Reading an antibody interface, one round at a time

Target, a CRM domain-containing protein from Archaea: MVAELLVEARLLTEVIRISRHIPKGILKQAKDSSLPVTIRIGKGGVTEQVLVELREQLGKRGLVKLKANRGLLSNSEERSTCFDGLAQDSDSVLVHSIGNVAVFWLS
Starting binder, an antibody Fv with VH (H:) and VL (L:): VH: EVQLVESGGGLVQPGGSLRLSCATSGYSYTIPLSHWVRQAPGKGLEWVASILALTLKANYNQRFKGRFTISLDKSKRTAYLQMNSLRAEDTAVYYCASPFFFGPAYWGQGTLVTVSS VL: DIQMTQSPSSLSASVGDRVTITCRASQSIYKFGRTFLHWYQQKPGKAPKVLISYASSLESGVPSRFSGSGSGTDFTLTISSLQPEDFATYYCQHQSFNSLTFGQGTKVEIK

Folding the sequences together gives this model.
């Protein structure tokens, strides 16, 4: 059951990526280590202020790198759920994630 | 300024069908998640179903045995609840609610469904 | 999977009374640095209205006589001095990724 949910989540991410055409250049920028983290989720967790900031930065920059503080997200399933929720709540695309870091794109 | 407006309620005989609509306005972007919640007369709130706007993936309260189907038309910003094989115990006010995953829900005013012979 | 158990199911109180309503989750609802527990007020013929989000955060426009507390699995809504407009039904509610779970409700009635 958990493994099936993780596979389904990955398949949904692939469908989202395909349906919201992501230019190869955007994917490359998202994976580039020089893209700065501009939003951090701290001890207070995912607050409404985090969502407001994410939406504002997406409007200005189009591509936003976010990092959750260590210890906030307990495992890979929690990380996927959190980042998918942030993408959905901001009407953006989760284009890359690794560990506690996620990159969102406003298409 | 966000508003959710339910419609499509009414009187229907047992075994009948009805489709409810939830129209959303006042948003500049797609509401990420739509829920239906019902309340029978004198009873509490009962979650019915949800649909994710991005994937159109639906999730259901198992109590309804697949008689209800949630759907979403993104272009119309309208969620639907198709109710089939209606029973007297389905008599309720049906609310739509559109919570952000990380925020409180916006709620509509409700639409009454009465299932009676 | 998570059940919300609310008590009492009803109570009678007078204006000025201190009212306490409790809600228990069947397991921890702390995720992503937040407690996913909300309190709603519902008056007859009206949609539910959120009073308290994330266990203890008072929503804008809600009188300060309302407060929420608790952690882990046990939560409390308190009305410090009951007013005539507070006679209503109160629900606790948990929000998961794609579903909602409600307590059974607590009807607060005039004595």
């Amino acid at each position: 059951m958990v493994a099936e949910l993780l596979v389904e989540a990955r398949l949904l991410t692939e469908v989202i990526r395909i349906s919201r055409h992501i230019p190869k250049g955007i994917l490359k920028q998202a994976k580039d280590s020089s893209l700065p983290v501009t939003i951090r989720i701290g001890k207070g967790g995912v607050t409404e202020q985090v969502l407001v900031e994410l939406r504002e930065q997406l409007g200005k920059r189009g591509l936003v790198k976010l990092k959750a503080n260590r210890g906030l997200l307990s495992n890979s399933e929690e990380r996927s759920t959190c980042f998918d929720g942030l993408a959905q709540d901001s009407d953006s695309v989760l284009v890359h994630s690794i560990g506690n870091v996620a990159v969102f794109w406003l298409s | 300024e966000v508003q959710l407006v339910e419609s499509g309620g009414g009187l229907v005989q047992p075994g009948g069908s009805l489709r409810l609509s939830c129209a959303t306005s006042g948003y500049s972007y797609t509401i990420p998640l739509s829920h239906w919640v019902r309340q029978a007369p004198g009873k509490g709130l009962e979650w019915v179903a949800s649909i994710l706007a991005l994937t159109l993936k639906a999730n259901y309260n198992q109590r309804f045995k697949g008689r209800f189907t949630i759907s979403l038309d993104k272009s119309k910003r309208t969620a639907y609840l198709q109710m089939n094989s209606l029973r007297a115990e389905d008599t309720a006010v049906y609310y739509c609610a559109s919570p952000f995953f990380f925020g409180p829900a916006y709620w509509g005013q409700g639409t009454l469904v009465t299932v009676s012979s | 999977d998570i059940q919300m158990t609310q008590s009492p199911s009803s109570l009678s109180a007078s204006v000025g009374d201190r009212v306490t309503i409790t809600c228990r989750a069947s397991q921890s609802i702390y995720k992503f640095g937040r407690t996913f527990l909300h309190w709603y007020q519902q008056k007859p013929g009206k949609a539910p209205k959120v009073l308290i989000s994330y266990a203890s955060s008072l929503e804008s426009g809600v009188p300060s006589r309302f407060s929420g507390s608790g952690s882990g699995t046990d939560f409390t809504l308190t009305i410090s001095s009951l007013q005539p407009e507070d006679f209503a039904t109160y629900y606790c509610q948990h929000q998961s990724f794609n579903s909602l779970t409600f307590g059974q409700g607590t009807k607060v009635e005039i004595k």

Residues prefixed H: or L: belong to the binder, and those without a prefix belong to the target. Numbers run sequentially along each chain shown, not by an antibody scheme. Structures and binding effects alike are computed here, not measured. The template is the best design so far, and each round is compared with it.

The site combines helical residues, including Thr81, Cys82, Gly85, Leu86, Gln88 and Asp89, with loop residues such as Val46, Leu73 and Asp91. It offers greasy patches beside acidic groups. In the starting model, H:Phe101 and H:Phe102 in CDR-H3 cover the middle. H:Tyr29 and H:Pro32 in CDR-H1 sit towards Arg55, Gln88, Asp89 and Asp91. On the light chain, L:Phe32 and L:Arg34 meet Val46, L:Lys31 pairs with Glu78, and L:Phe97 lies against Thr81 and Asp84.

1. H:Phe101 (CDR-H3) rests on Thr81 and Gly85, and its backbone hydrogen-bonds to Asp89. L:Gly33 (CDR-L1) lightly touches Lys43, Gly44, Gly45 and Leu72, while H:Thr55 (CDR-H2) has no steady contact. Would you be able to tell me whether H:Thr55 to Ala, H:Phe101 to Ala and L:Gly33 to Met together damage the interface between this binder and the target? Yes, binding is predicted to suffer badly, and the template stays. The model finds no reliable placement for the variant, so new contacts cannot be read. Size is a plausible cause, with an aromatic ring removed and bulk added at a glycine, but the round cannot separate the two.

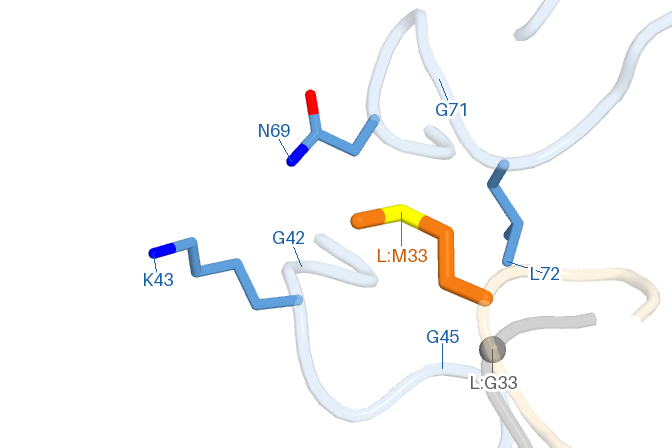
L:Gly33 to Met, with the old side chain in gray, the new one in orange and target residues, including Gly45 and Leu72, in blue. Each close-up shows one of several predicted models, with close polar atoms joined by dashes; the text counts only contacts that most of the models share.

2. H:Phe102 (CDR-H3) packs against Val46, Leu51, Cys82, Gly85 and Leu86, and its backbone hydrogen-bonds to Asp89. L:Gly33 keeps its light touches on the Gly44 loop. Do H:Phe102 to Trp and L:Gly33 to His do anything to binding at all? Yes, they are predicted to weaken it, and the template is unchanged. Again no trustworthy placement emerges. Both new side chains are larger than the old ones, so crowding is a reasonable suspicion, though neither substitution is tested alone.

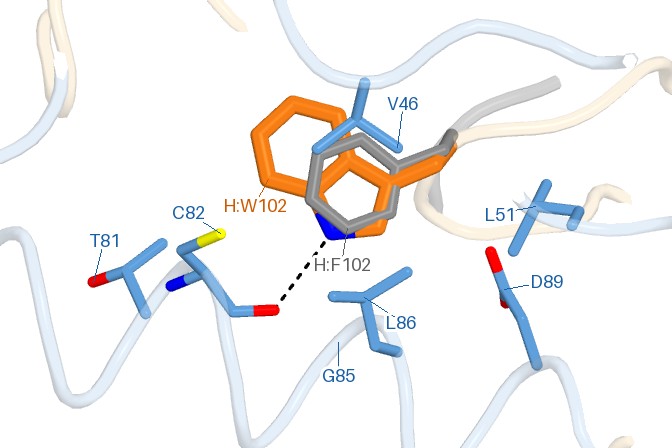
H:Phe102 to Trp, drawn with Val46, Leu51, Cys82, Leu86 and neighboring target residues.

3. The same H:Phe102 is in play, along with L:Phe97 (CDR-L3), which packs on Thr81 and Asp84. Is the variant with H:Phe102 to Leu and L:Phe97 to Glu predicted to be the better binder here? No, it is predicted to be far worse, and the template stays. Its placement is too uncertain to show contacts. One possible reason is charge, since Glu brings a negative group to a spot beside the target's acidic Asp84, but the lost ring at H:102 may matter as much.

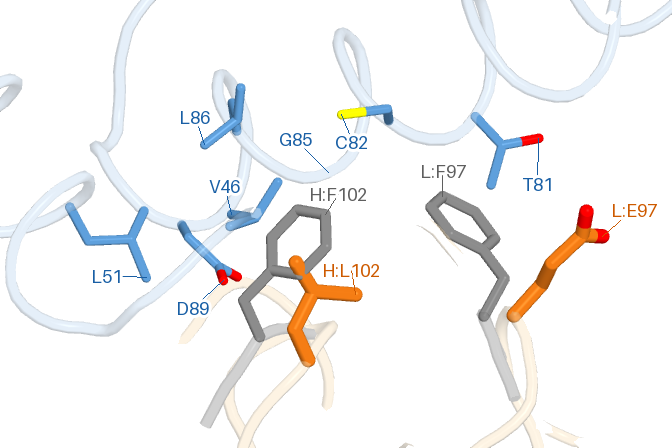
H:Phe102 to Leu and L:Phe97 to Glu, laid onto the earlier design's pose, with Val46, Cys82, Leu86 and Asp89 among the target residues.

4. H:Pro32 (CDR-H1) packs on Gln88 and Asp89, H:Phe101 on Thr81 and Gly85, and H:Leu54 (CDR-H2) on nothing steady. Would you be able to tell me whether H:Pro32 to Ala, H:Leu54 to Ile and H:Phe101 to Ile damage this interface? Yes, a large loss of binding is predicted, and the template is kept. No dependable placement is found. Ile is greasy but not aromatic, so the missing ring at H:101 may contribute, as may the smaller residue at H:32.

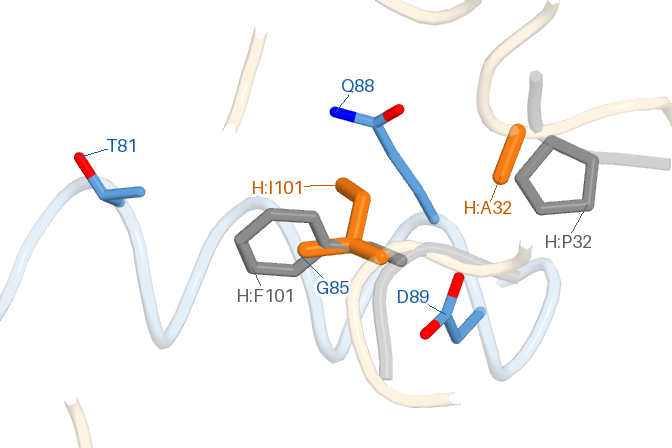
H:Phe101 to Ile and H:Pro32 to Ala, drawn with Thr81, Gly85, Gln88 and Asp89.

5. H:Leu33 (CDR-H1) and H:Leu54 (CDR-H2) both lack steady contacts in the template. Do H:Leu33 to Ile and H:Leu54 to Arg do anything to binding at all? Yes, they are predicted to strengthen it, and both carry forward into a new template. H:Arg54 now packs on Gln88, while H:Ile33 still touches nothing steadily. Elsewhere, L:Phe32 gains packing on Val46 and H:Phe101 loses Gly85. The likely gain is reach, as a long polar side chain meets a polar residue.

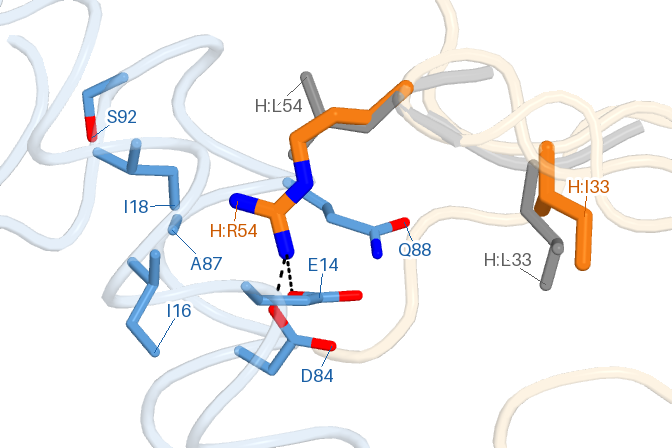
H:Leu54 to Arg and H:Leu33 to Ile, drawn with Asp84, Ala87, Gln88 and nearby target residues.

6. H:Pro104 (CDR-H3) packs on Glu48, and L:Phe97 now lies against Asp84, Gly85 and Gln88. Is the variant with H:Pro104 to Asn and L:Phe97 to Thr predicted to be the better binder here? No, it is predicted to be worse, and the template stays. H:Asn104 has no steady contact, and L:Thr97 reaches only Thr81. The binder shifts, costing H:Tyr29 its packing on Arg55, H:Thr30 its hydrogen bond to Asp91 and H:Phe100 its packing on Asp89. The smaller Thr probably covers less surface, but the two substitutions remain entangled.

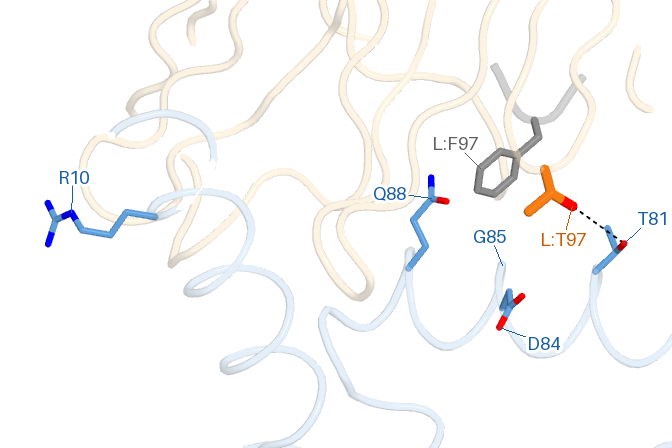
L:Phe97 to Thr, drawn with Thr81, Asp84, Gly85, Gln88 and Arg10 of the target.

7. H:Leu52 (CDR-H2) only brushes Gln88. L:Phe32 (CDR-L1) shares a backbone-to-backbone hydrogen bond with Val46 and packs on Val46, Leu73, Glu78, Thr81 and Cys82. Would you be able to tell me whether H:Leu52 to Ser and L:Phe32 to Val damage the interface? No, they are predicted to benefit binding, and both join the template. H:Ser52 makes no steady contact. L:Val32 keeps Glu78, Thr81 and Cys82, with a backbone hydrogen bond to Glu78. As the binder shifts, H:Lys74 gains a salt bridge with Asp91, H:Arg54 reaches Ala87 and H:Phe101 regains Gly85, while L:Lys31 loses its salt bridge with Glu78 and L:Arg34 its packing on Val46 and Thr47. The contacts gained may outweigh those lost, but credit cannot be assigned to either substitution.

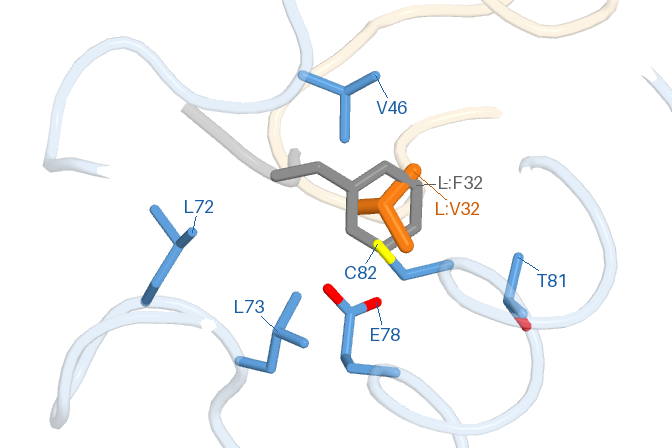
L:Phe32 to Val, drawn with Val46, Leu73, Glu78, Thr81 and Cys82.

8. Neither H:Ser52 nor H:Pro104 has a steady contact in the current template. Do H:Ser52 to Asn and H:Pro104 to Ser do anything to binding at all? Yes, they are predicted to weaken it, so the template stands. H:Asn52 lightly touches Ser80, Thr81 and Asp84, H:Ser104 touches nothing steadily, and the binder adopts a different pose. These contacts do not explain the loss.

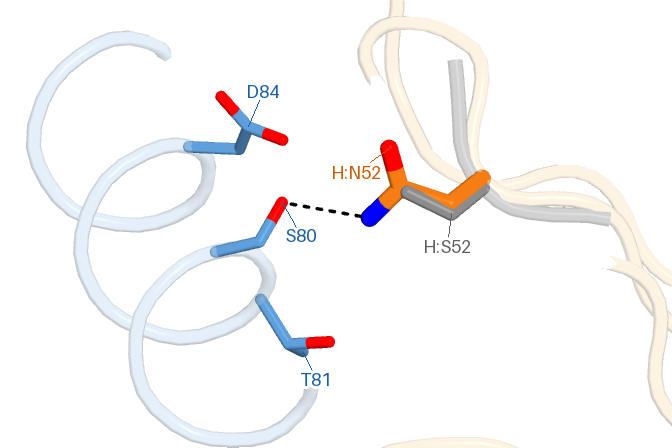
H:Ser52 to Asn, with the old binder laid onto the new pose and Ser80, Thr81 and Asp84 drawn.

9. H:Pro104 is still without a steady contact, and L:Val32 packs on Glu78, Thr81 and Cys82. Is the variant with H:Pro104 to Ser and L:Val32 to Phe predicted to be the better binder here? No, it is predicted to be worse, and the template stays. H:Ser104 just touches Glu48. L:Phe32 recovers Val46 and Leu73, and L:Arg34 recovers Thr47, but H:Lys74 loses its salt bridge with Asp91, H:Thr30 its packing there and H:Phe101 its packing on Gly85. The lost charge pairing is one plausible reason.

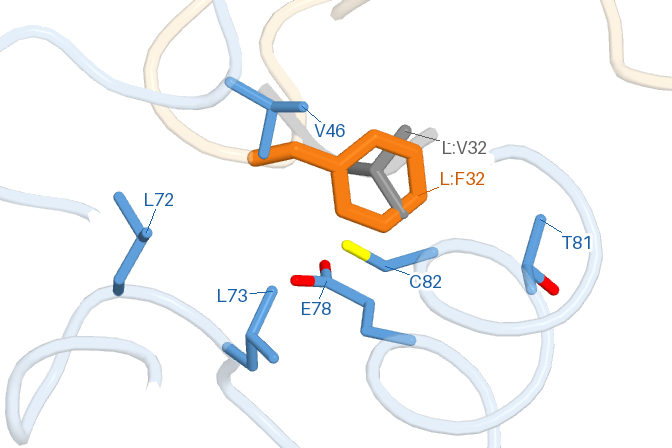
L:Val32 to Phe, drawn with Val46, Leu72, Leu73, Glu78, Thr81 and Cys82.

10. H:Thr30 (CDR-H1) hydrogen-bonds to Asp91 and packs on it, while H:Ile33 skims Gln88. Would you be able to tell me whether H:Thr30 to Asp and H:Ile33 to Leu damage the interface? Yes, binding is predicted to suffer, and neither is kept. H:Leu33 does pack on Gln88, but H:Asp30 sits near Asp91 with the same negative charge. Repulsion there is the likely problem.

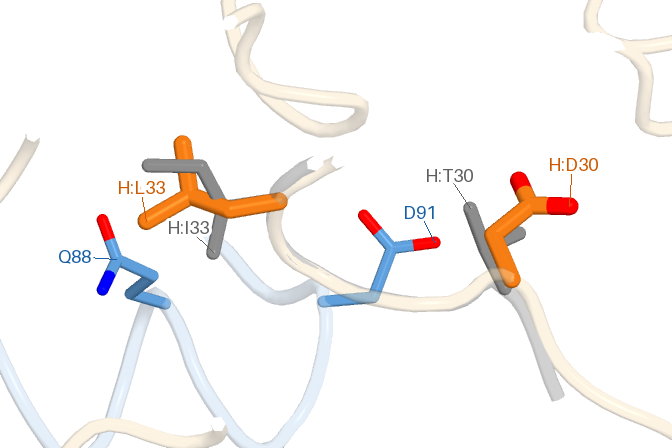
H:Thr30 to Asp and H:Ile33 to Leu, with the old binder laid onto the new pose and Gln88 and Asp91 drawn.

11. H:Phe101 packs on Thr81 and Gly85, H:Phe102 on Val46, Cys82, Gly85 and Leu86, and the backbone of each hydrogen-bonds to Asp89. Do H:Phe101 to His and H:Phe102 to Met do anything to binding at all? Yes, they are predicted to weaken it severely, and the template is unchanged. No reliable placement is available. His is more polar than Phe and Met lacks a ring, so the pair probably suits this greasy center less well.

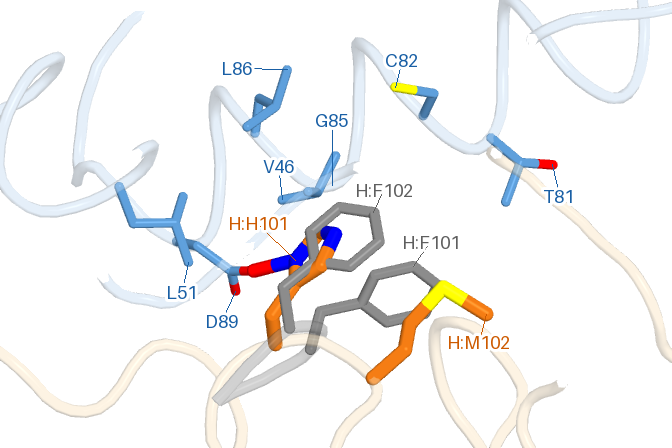
H:Phe101 to His and H:Phe102 to Met, drawn with Val46, Thr81, Cys82, Leu86 and Asp89 among the target residues.

12. H:Pro99 (CDR-H3) has no steady contact. L:Val32 packs on Glu78, Thr81 and Cys82, and L:Phe97 packs on Asp84, Gly85 and Gln88, with a backbone hydrogen bond to Gln88. Is the variant with H:Pro99 to His, L:Val32 to Phe and L:Phe97 to Tyr predicted to be the better binder here? Yes, it is predicted to be far better, and all three enter the template. L:Phe32 regains its backbone pairing with Val46 and its packing on Leu73, while keeping the backbone hydrogen bond to Glu78. H:Tyr29 gains Ser90 and Asp91. Yet H:His99 and L:Tyr97 make no steady contact, and H:Pro32 loses Asp89 and H:Arg54 loses Ala87, so the contacts only partly account for so large a gain.

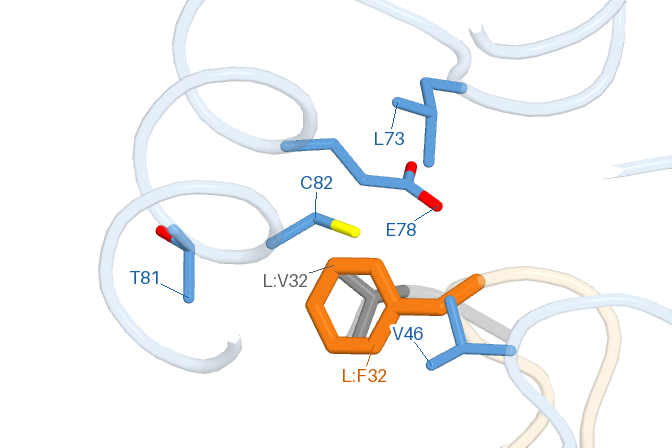
L:Val32 to Phe, drawn with Val46, Leu73, Glu78, Thr81 and Cys82.

13. H:Pro32 packs on Gln88, and L:Tyr54 (CDR-L2) has no steady contact. Would you be able to tell me whether H:Pro32 to Thr and L:Tyr54 to Lys damage the interface? Yes, a large loss is predicted, and the template stays. H:Thr32 merely grazes Gln88, and L:Lys54 touches nothing steadily. H:Phe102 gains Leu51, while L:Phe32 loses its backbone hydrogen bond to Glu78. These changes look too small to explain the drop.

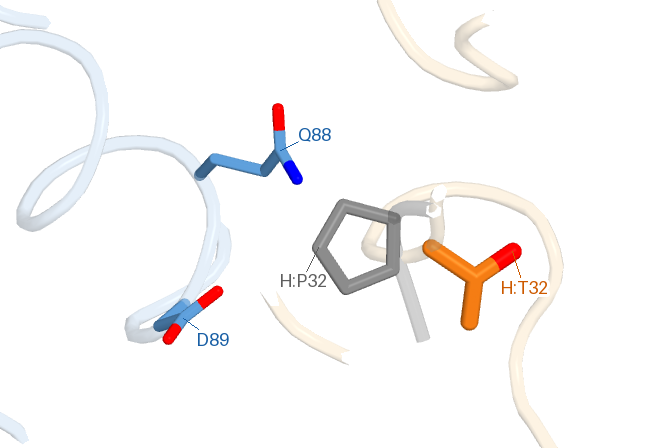
H:Pro32 to Thr, drawn with Gln88 and Asp89.

14. H:Thr30 hydrogen-bonds to Asp91 through both backbone and side chain, and H:Ser52 brushes Gln88. Do H:Thr30 to His and H:Ser52 to Arg do anything to binding at all? Yes, they are predicted to weaken it, so the template holds. Neither new residue makes a steady contact. L:Tyr97 gains Thr81, but H:Tyr29 loses Arg55 and Ser90, and L:Phe32 loses its backbone hydrogen bond to Glu78. The bulkier His may not fit where Thr did.

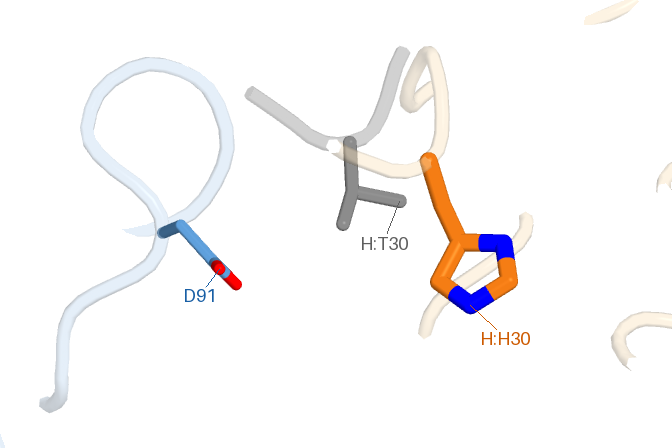
H:Thr30 to His, drawn with Asp91.

15. H:Tyr29 packs on Arg55, Ser90 and Asp91, H:Phe101 on Thr81 and Gly85, and L:Phe32 on Leu73, Glu78, Thr81 and Cys82, with backbone hydrogen bonds to Val46 and Glu78. Is the variant with H:Tyr29 to Ser, H:Phe101 to Trp and L:Phe32 to Val predicted to be the better binder here? No, it is predicted to be far worse, and the template stays. H:Trp101 keeps the old contacts, but H:Ser29 has none, and L:Val32 loses Val46, Leu73 and both backbone hydrogen bonds. The binder shifts, and H:Thr30 and H:Pro32 also let go of Asp91 and Gln88. Losing the large Tyr side chain is a likely contributor.

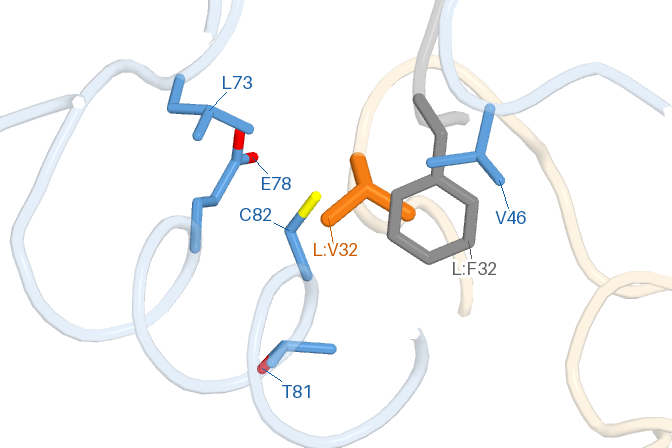
L:Phe32 to Val, drawn with Val46, Leu73, Glu78, Thr81 and Cys82.

The template from round 12 is therefore the overall best, predicted to be far better than the start. It differs by H:Leu33 to Ile, H:Leu52 to Ser, H:Leu54 to Arg, H:Pro99 to His and L:Phe97 to Tyr.

Final binder, VH and VL: VH: EVQLVESGGGLVQPGGSLRLSCATSGYSYTIPISHWVRQAPGKGLEWVASISARTLKANYNQRFKGRFTISLDKSKRTAYLQMNSLRAEDTAVYYCASHFFFGPAYWGQGTLVTVSS VL: DIQMTQSPSSLSASVGDRVTITCRASQSIYKFGRTFLHWYQQKPGKAPKVLISYASSLESGVPSRFSGSGSGTDFTLTISSLQPEDFATYYCQHQSYNSLTFGQGTKVEIK

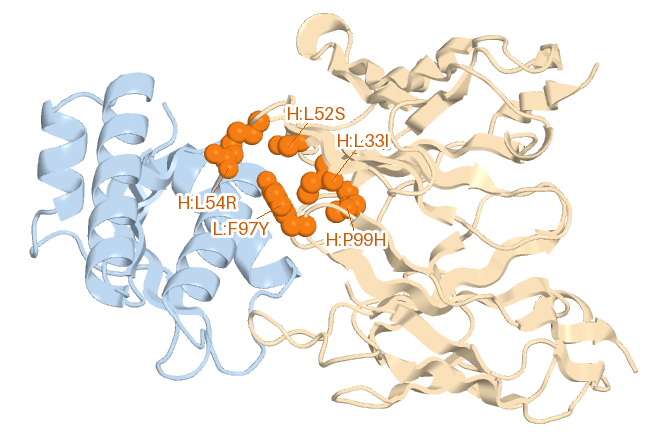
The whole final complex, with the target in pale blue, the binder in pale orange and the side chains that differ from the start as orange spheres.

What does this target want from a binder? The predictions favor aromatic Phe at H:101 and H:102, over the patch formed by Val46, Thr81, Cys82, Gly85 and Leu86. Every replacement tried there came with a predicted loss, though always alongside other substitutions, and Trp at H:101 kept its contacts.

Around this center, they favor Tyr at H:29 against Arg55, Ser90 and Asp91, and Thr at H:30 hydrogen-bonded to Asp91. An acidic residue at H:30 is best avoided. Pro at H:32 looks worth keeping against Gln88, since both Ala and Thr appeared in much weaker variants. Arg at H:54 suits its surroundings, packing on Gln88 and pairing with the acidic Asp84 in the final model, despite Arg20 nearby.

On the light chain, L:Arg34 holds the backbone of Val46 through its side chain, and Gly at L:33 is the safer choice over bulky Met or His. L:Phe32 offers wide contact in the final design, but Val there also appeared in an improved variant, so its value depends on context. At L:97, Tyr belongs to the best design without a steady contact of its own, while Glu and Thr appeared only in weaker variants. The benefit of His at H:99 is likewise unisolated and unexplained.